An antibody against this site on a KTSC domain-containing protein from Bacteroidales faces a mixed chemical problem: positively charged side chains, which favor water, lie beside aromatic rings, which favor burial.

Target sequence: MGVGMGFIQVYNSNLKHVATKDRKEVFTSPYANLRGNSPVVGYEIEATRITVWFKGGKPYSYSYNKAGRENVEEMKRLAKNGAGLSAYITRNVRFLYD

Starting antibody variable domains: VH: QVQLQESGPGLVKPSETLSLTCTVSGFSDYLIEDHWVRQAPGKGLEWLGVILAEGDTDYNTPFTSRLTISVDTSKNQFSLKLSSVTAADTAVYYCARDIPPSEHHWGQGTLVTVSS VL: EIVLTQSPDFQSVTPKEKVTITCRASQSILNVLHWYQQKPDQSPKLLIKHASTLESGIPSRFSGSGSGTDFTLTINSLEAEDAATYYCQQDFRLPLTFGQGTKLEIK

Predicted structure:
Amino acid sequence: MGVGMGFIQVYNSNLKHVATKDRKEVFTSPYANLRGNSPVVGYEIEATRITVWFKGGKPYSYSYNKAGRENVEEMKRLAKNGAGLSAYITRNVRFLYD
Amino acid sequence: QVQLQESGPGLVKPSETLSLTCTVSGFSDYLIEDHWVRQAPGKGLEWLGVILAEGDTDYNTPFTSRLTISVDTSKNQFSLKLSSVTAADTAVYYCARDIPPSEHHWGQGTLVTVSS
Amino acid sequence: EIVLTQSPDFQSVTPKEKVTITCRASQSILNVLHWYQQKPDQSPKLLIKHASTLESGIPSRFSGSGSGTDFTLTINSLEAEDAATYYCQQDFRLPLTFGQGTKLEIK
Repeated sequence: MGVGMGFIQVYNSNLKHVATKDRKEVFTSPYANLRGNSPVVGYEIEATRITVWFKGGKPYSYSYNKAGRENVEEMKRLAKNGAGLSAYITRNVRFLYD
Repeated sequence: QVQLQESGPGLVKPSETLSLTCTVSGFSDYLIEDHWVRQAPGKGLEWLGVILAEGDTDYNTPFTSRLTISVDTSKNQFSLKLSSVTAADTAVYYCARDIPPSEHHWGQGTLVTVSS
Repeated sequence: EIVLTQSPDFQSVTPKEKVTITCRASQSILNVLHWYQQKPDQSPKLLIKHASTLESGIPSRFSGSGSGTDFTLTINSLEAEDAATYYCQQDFRLPLTFGQGTKLEIK
């Protein structure tokens, strides 16, 4: 069970987070939070970058140049799956945000 | 401001389970890491493990079979259980909370003695 | 796992001297290296974070430098209360690791 809808504003299926936005053909999406205890509320996927929104904090961007392609692509997969993204960030890209 | 306090028995018998709780007061950013570190008398600092957001844990290799770290987010507490203890587990145990990018908070430590 | 090797293990020093302690990482950790001071019977105290950022309340005689694999803690004009054991710690990847410690004593 994720963060309550009344606490966080969510746009349509392509947008999430109080500061969500629409970009290119890659849309911001709500994070499913299948385990119910993730701090991640949403994400935005771009060709070489993923931006992650956290409850109570500012978003962080992870790009190929700083975090590496392999890490960014795995983060995209975990974001879409709705589980394991925050632990992956801590384990693999702790301070490798833009 | 974030403050950490260790609690639990100071004396544990060999072969039993060492159990400690860390109570955290203060700020909660959900990209939080809760760690346990220990220091045997006269020795250096030894990282034991961490519990991460979503409840995942990572344990230092020597402890993977004996260590359990858990969290109670409703009480802002996290806990250590170390099973099958011996005299080699006698140490000061510290809890610590990392709040990236730059906040690092340590408890004052609690001595746990394993004695038959 | 990332191994941190400190040098020296032990140093006997005279007050007012400059003291340099090094920490070498087995692989690059960018600048994500912290320095702690531990006096007898006390918990570790953070001195320097991210290689060079002085923690609030720490005297300016302490400084840190380095990035990648080679890091240095410097104490300019040592004072008697600086006798302690100093540890480096990498915070770049799990498992977190500490250097073996450098003990400073007053001659």

Numbering runs sequentially along each chain, and antibody residues are marked heavy or light. None of these antibodies has been made or assayed; all structures and outcomes are computed. Each design is compared with the parent, the best design up to that point.

## Heavy E54T

Heavy E54, in CDR-H2, forms a salt bridge with target R35 and hydrogen bonds with Y31, N37, S38 and G84. Would E54T be a step backward?

Yes, predicted binding worsens, and the parent stays. The variant cannot be placed reliably on the target, but threonine is probably too short, and lacks the charge, to sustain this network.

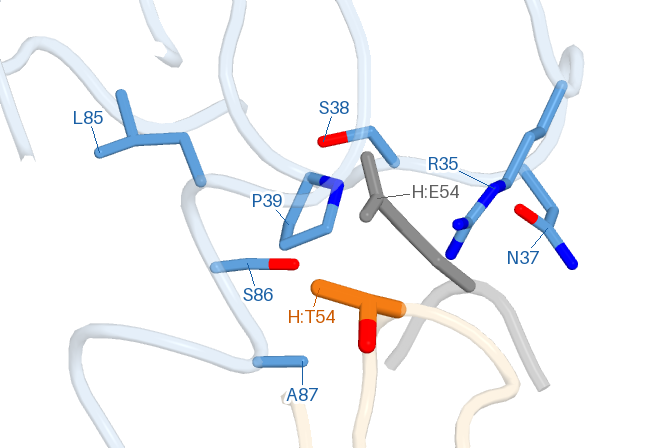
Heavy E54T overlaid on the parent's pose near target R35, N37 and S38, with the old side chain gray, the new one orange and target residues blue. Only one of the repeated predictions is pictured each time, with dashes for its possible hydrogen bonds; a bond that most other predictions lack is treated as absent in the text.

## Heavy P100F

Heavy P100, in CDR-H3, makes no lasting contact with the target. Would the antibody bind better or worse after P100F?

Far better, by prediction, and this design becomes the parent. The phenylalanine nestles against target Y60, F95 and Y97, and the pose shifts, bringing heavy Y30 against target G56 and G57. Covering the aromatic patch likely outweighs the contacts lost in CDR-H2.

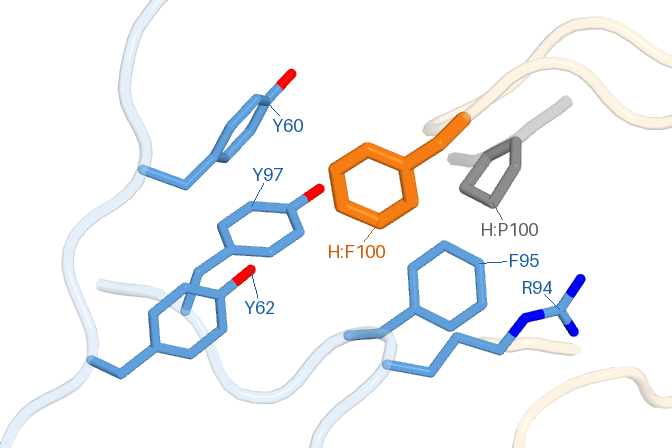
Heavy P100F beside target Y60, F95 and Y97.

## Light H50M

Light H50, in CDR-L2, rests against target F95. Does H50M raise, lower or preserve binding?

It preserves predicted binding and is not carried forward. Methionine meets the same ring, suggesting that either side chain can supply this contact.

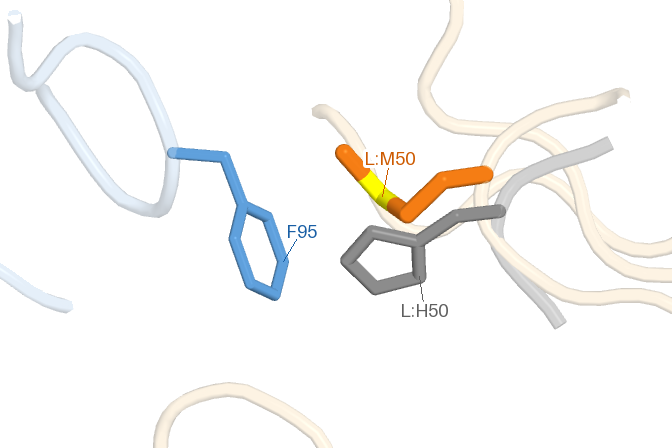
Light H50M beside target F95.

## Heavy F100W

Heavy F100 sits against target Y60, F95 and Y97. Is the F100W variant a weaker or stronger partner?

Weaker, the prediction suggests, so phenylalanine stays. Tryptophan reaches the same residues, and CDR-H2 even gains packing, so the contacts alone do not explain the drop. The larger ring may fit the patch less comfortably.

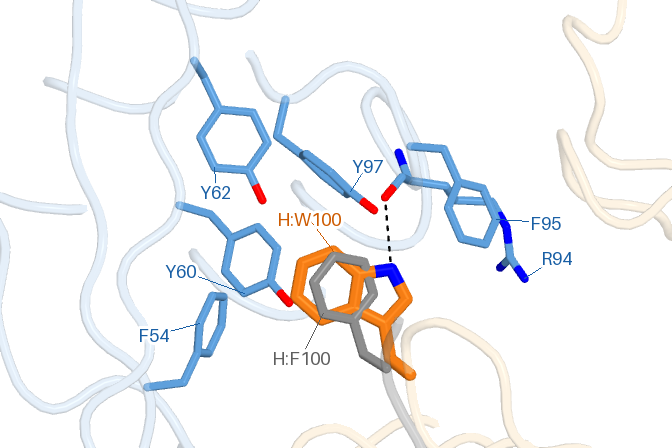
Heavy F100W among target Y60, F95 and Y97.

## Heavy P101G

Heavy P101, in CDR-H3, grazes target Y60, F95 and Y97. Does P101G enhance binding?

No, it reduces computed binding, and proline remains. Glycine brushes only target F95, the pose shifts, and heavy F100 loses its packing on that ring. Proline's rigidity may hold its aromatic neighbor in place.

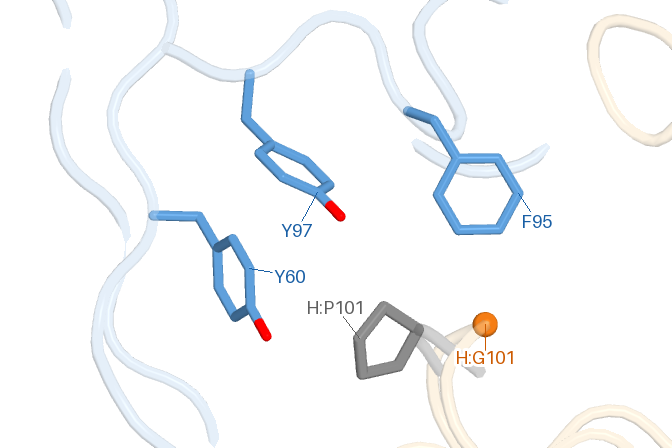
Heavy P101G near target Y60, F95 and Y97.

## Heavy Y30G

Heavy Y30, in CDR-H1, lies against target G56 and G57 and hydrogen-bonds to the G56 backbone. Would Y30G set the antibody back?

No, it is a predicted step forward and gives the new parent. The glycine backbone hydrogen-bonds to that of target K55, while heavy E33 gains a hydrogen bond to target T90. Removing the ring plausibly lets the backbones approach each other.

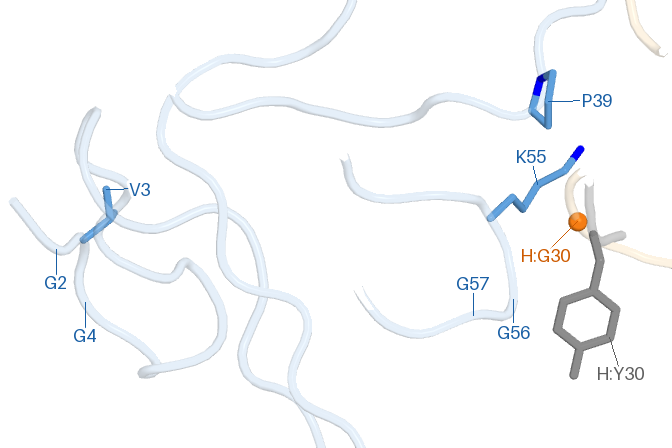
Heavy Y30G beside target K55, G56 and G57.

## Light F92L

Light F92, in CDR-L3, leans on target L96. Would binding be better or worse after F92L?

Neither: it is expected to be similar, and the parent stands. Leucine only skims target R94, F95 and L96, but light D91 gains packing on target F95, which may compensate.

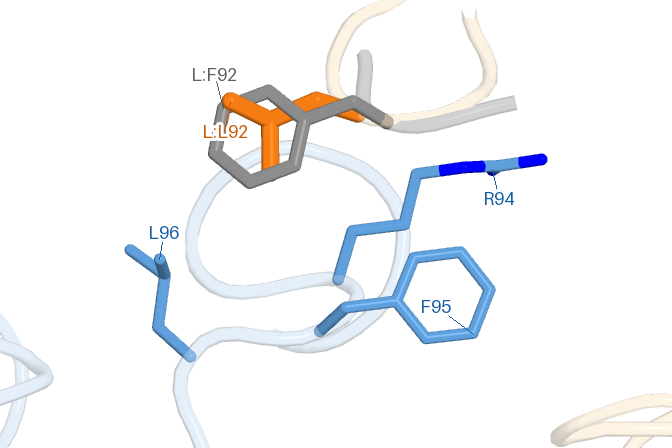
Light F92L near target R94, F95 and L96.

## Light L96V

Light L96, also in CDR-L3, just reaches target R94. Is binding raised, lowered or preserved by L96V?

Preserved, as modelled, and leucine is retained. The shorter valine has no persistent target contact, so the original touch probably contributes little.

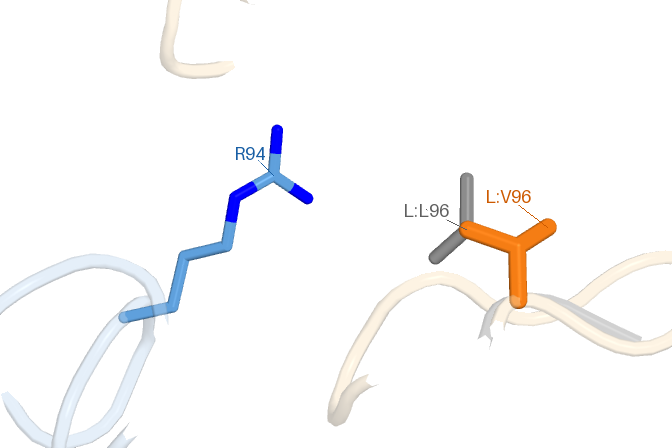
Light L96V near target R94.

## Light D91L

Light D91, in CDR-L3, holds target R94 through a salt bridge and a backbone hydrogen bond. Does D91L make a weaker or stronger partner?

Apparently neither, by prediction, so the parent is unchanged. Leucine loses the salt bridge but keeps the backbone bond, suggesting that the charge is dispensable in this setting.

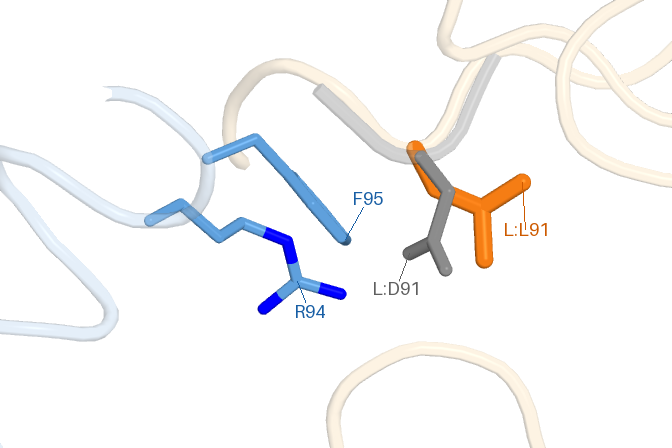
Light D91L beside target R94 and F95.

## Light L30D

Light L30, in CDR-L1, makes glancing contact with target K66, F95 and L96. Does L30D strengthen binding?

No, predicted binding is essentially unaltered, and the substitution is set aside. Aspartate forms a salt bridge with target K66, but at the interface's edge, water may serve both charges about as well.

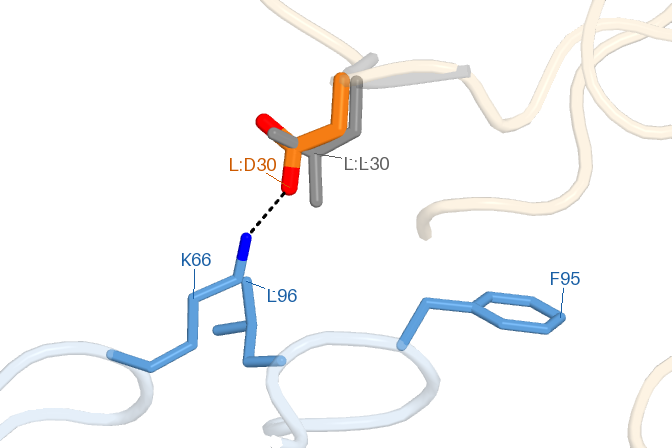
Light L30D near target K66, F95 and L96.

## Heavy L31E

Heavy L31, in CDR-H1, is tucked against target P39 and F54. Would L31E be a step backward?

Yes, modelled binding worsens, so leucine stays. Glutamate keeps both contacts and adds a hydrogen bond to target T90, which probably cannot repay the cost of burying a charge against nonpolar residues.

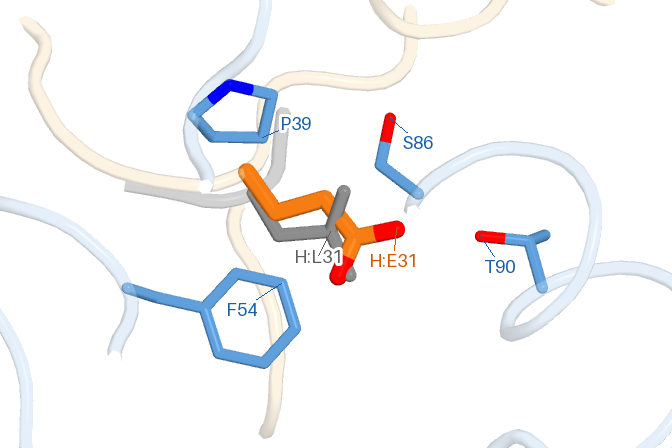
Heavy L31E beside target P39, F54 and T90.

## Heavy L31Q

Glutamine now replaces the same leucine against target P39 and F54. Would the antibody bind better or worse after heavy L31Q?

Neither, according to the prediction, and the parent is kept. Glutamine maintains the packing and hydrogen-bonds to target S86 and T90, while heavy E54 loses its bond to S86. Because glutamine resembles glutamate in size, the comparison points to charge as the trouble with L31E.

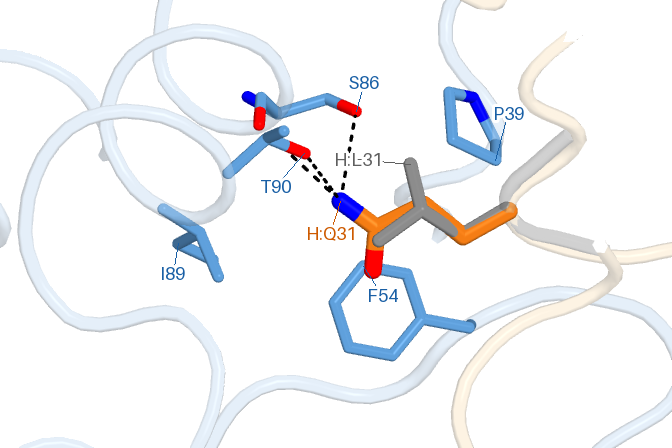
Heavy L31Q beside target P39, F54, S86 and T90.

## Heavy P101G revisited

In the parent carrying heavy G30, heavy P101 presses against target Y60. Does P101G now raise, lower or preserve binding?

It again lowers predicted binding, and proline is kept. Glycine scarcely reaches target F95, and heavy F100 gains target F54 but loses F95 and Y97. This supports the idea that proline positions the neighboring ring.

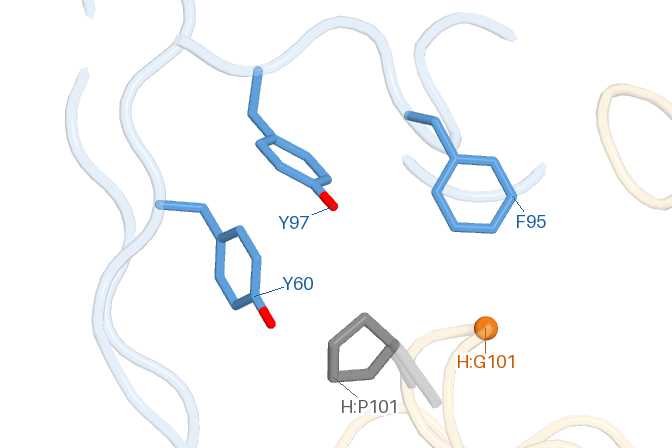
Heavy P101G with target Y60, F95 and Y97.

## Heavy E33T

Heavy E33, in CDR-H1, hydrogen-bonds to target T90 and forms a salt bridge with R94. Is the E33T variant a weaker or stronger partner?

Stronger, it appears from the prediction, and it becomes the parent. Threonine touches both residues only faintly, so the contacts do not explain the gain. Perhaps stripping water from glutamate costs more than its bonds return, especially as light D91 already pairs with target R94.

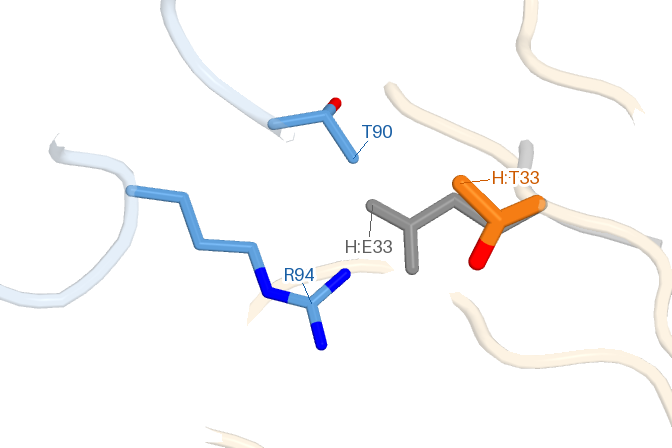
Heavy E33T beside target T90 and R94.

## Light R93I

Light R93, in CDR-L3, brushes target R91 and N92. Does R93I enhance binding?

No, computed binding is about the same, and arginine stays. Isoleucine merely grazes target R91, suggesting that this position contributes little with either side chain.

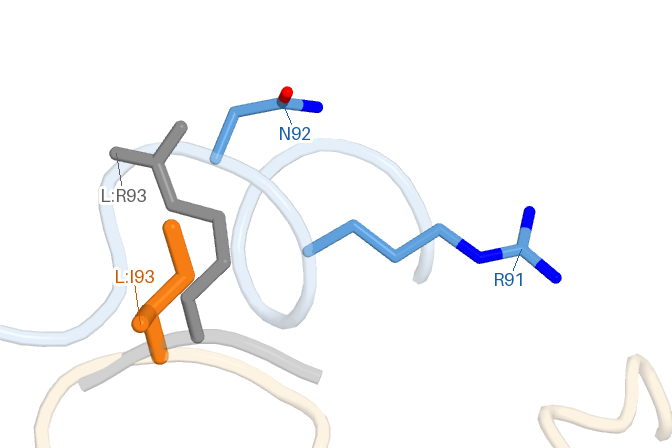
Light R93I near target R91 and N92.

## What the target wants

The best design carries heavy Y30G/E33T/P100F and is predicted to bind far better than the starting antibody, with a confidently modelled interface.

Its sequence: VH: QVQLQESGPGLVKPSETLSLTCTVSGFSDGLITDHWVRQAPGKGLEWLGVILAEGDTDYNTPFTSRLTISVDTSKNQFSLKLSSVTAADTAVYYCARDIFPSEHHWGQGTLVTVSS VL: EIVLTQSPDFQSVTPKEKVTITCRASQSILNVLHWYQQKPDQSPKLLIKHASTLESGIPSRFSGSGSGTDFTLTINSLEAEDAATYYCQQDFRLPLTFGQGTKLEIK

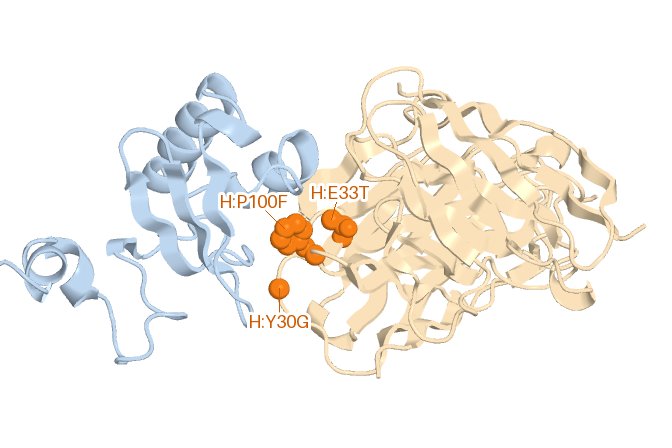
The final complex, with the target pale blue, the antibody pale orange and side chains that differ from the start as orange spheres.

Above all, the predictions favor phenylalanine at heavy 100 against target Y60, F95 and Y97, with proline beside it at heavy 101. They favor glutamate at heavy 54, paired with target R35, and an uncharged side chain at heavy 31 against target P39 and F54. Smaller residues suit heavy 30 and 33, where glycine and threonine are preferred. The light chain adds contacts around target R94, F95 and L96 but tolerates each substitution tried.

The predictions argue against tryptophan at heavy 100, glycine at heavy 101, a negative charge at heavy 31 and a short, neutral threonine at heavy 54. They also discourage adding salt bridges for their own sake, since the value of each appears to depend on its surroundings.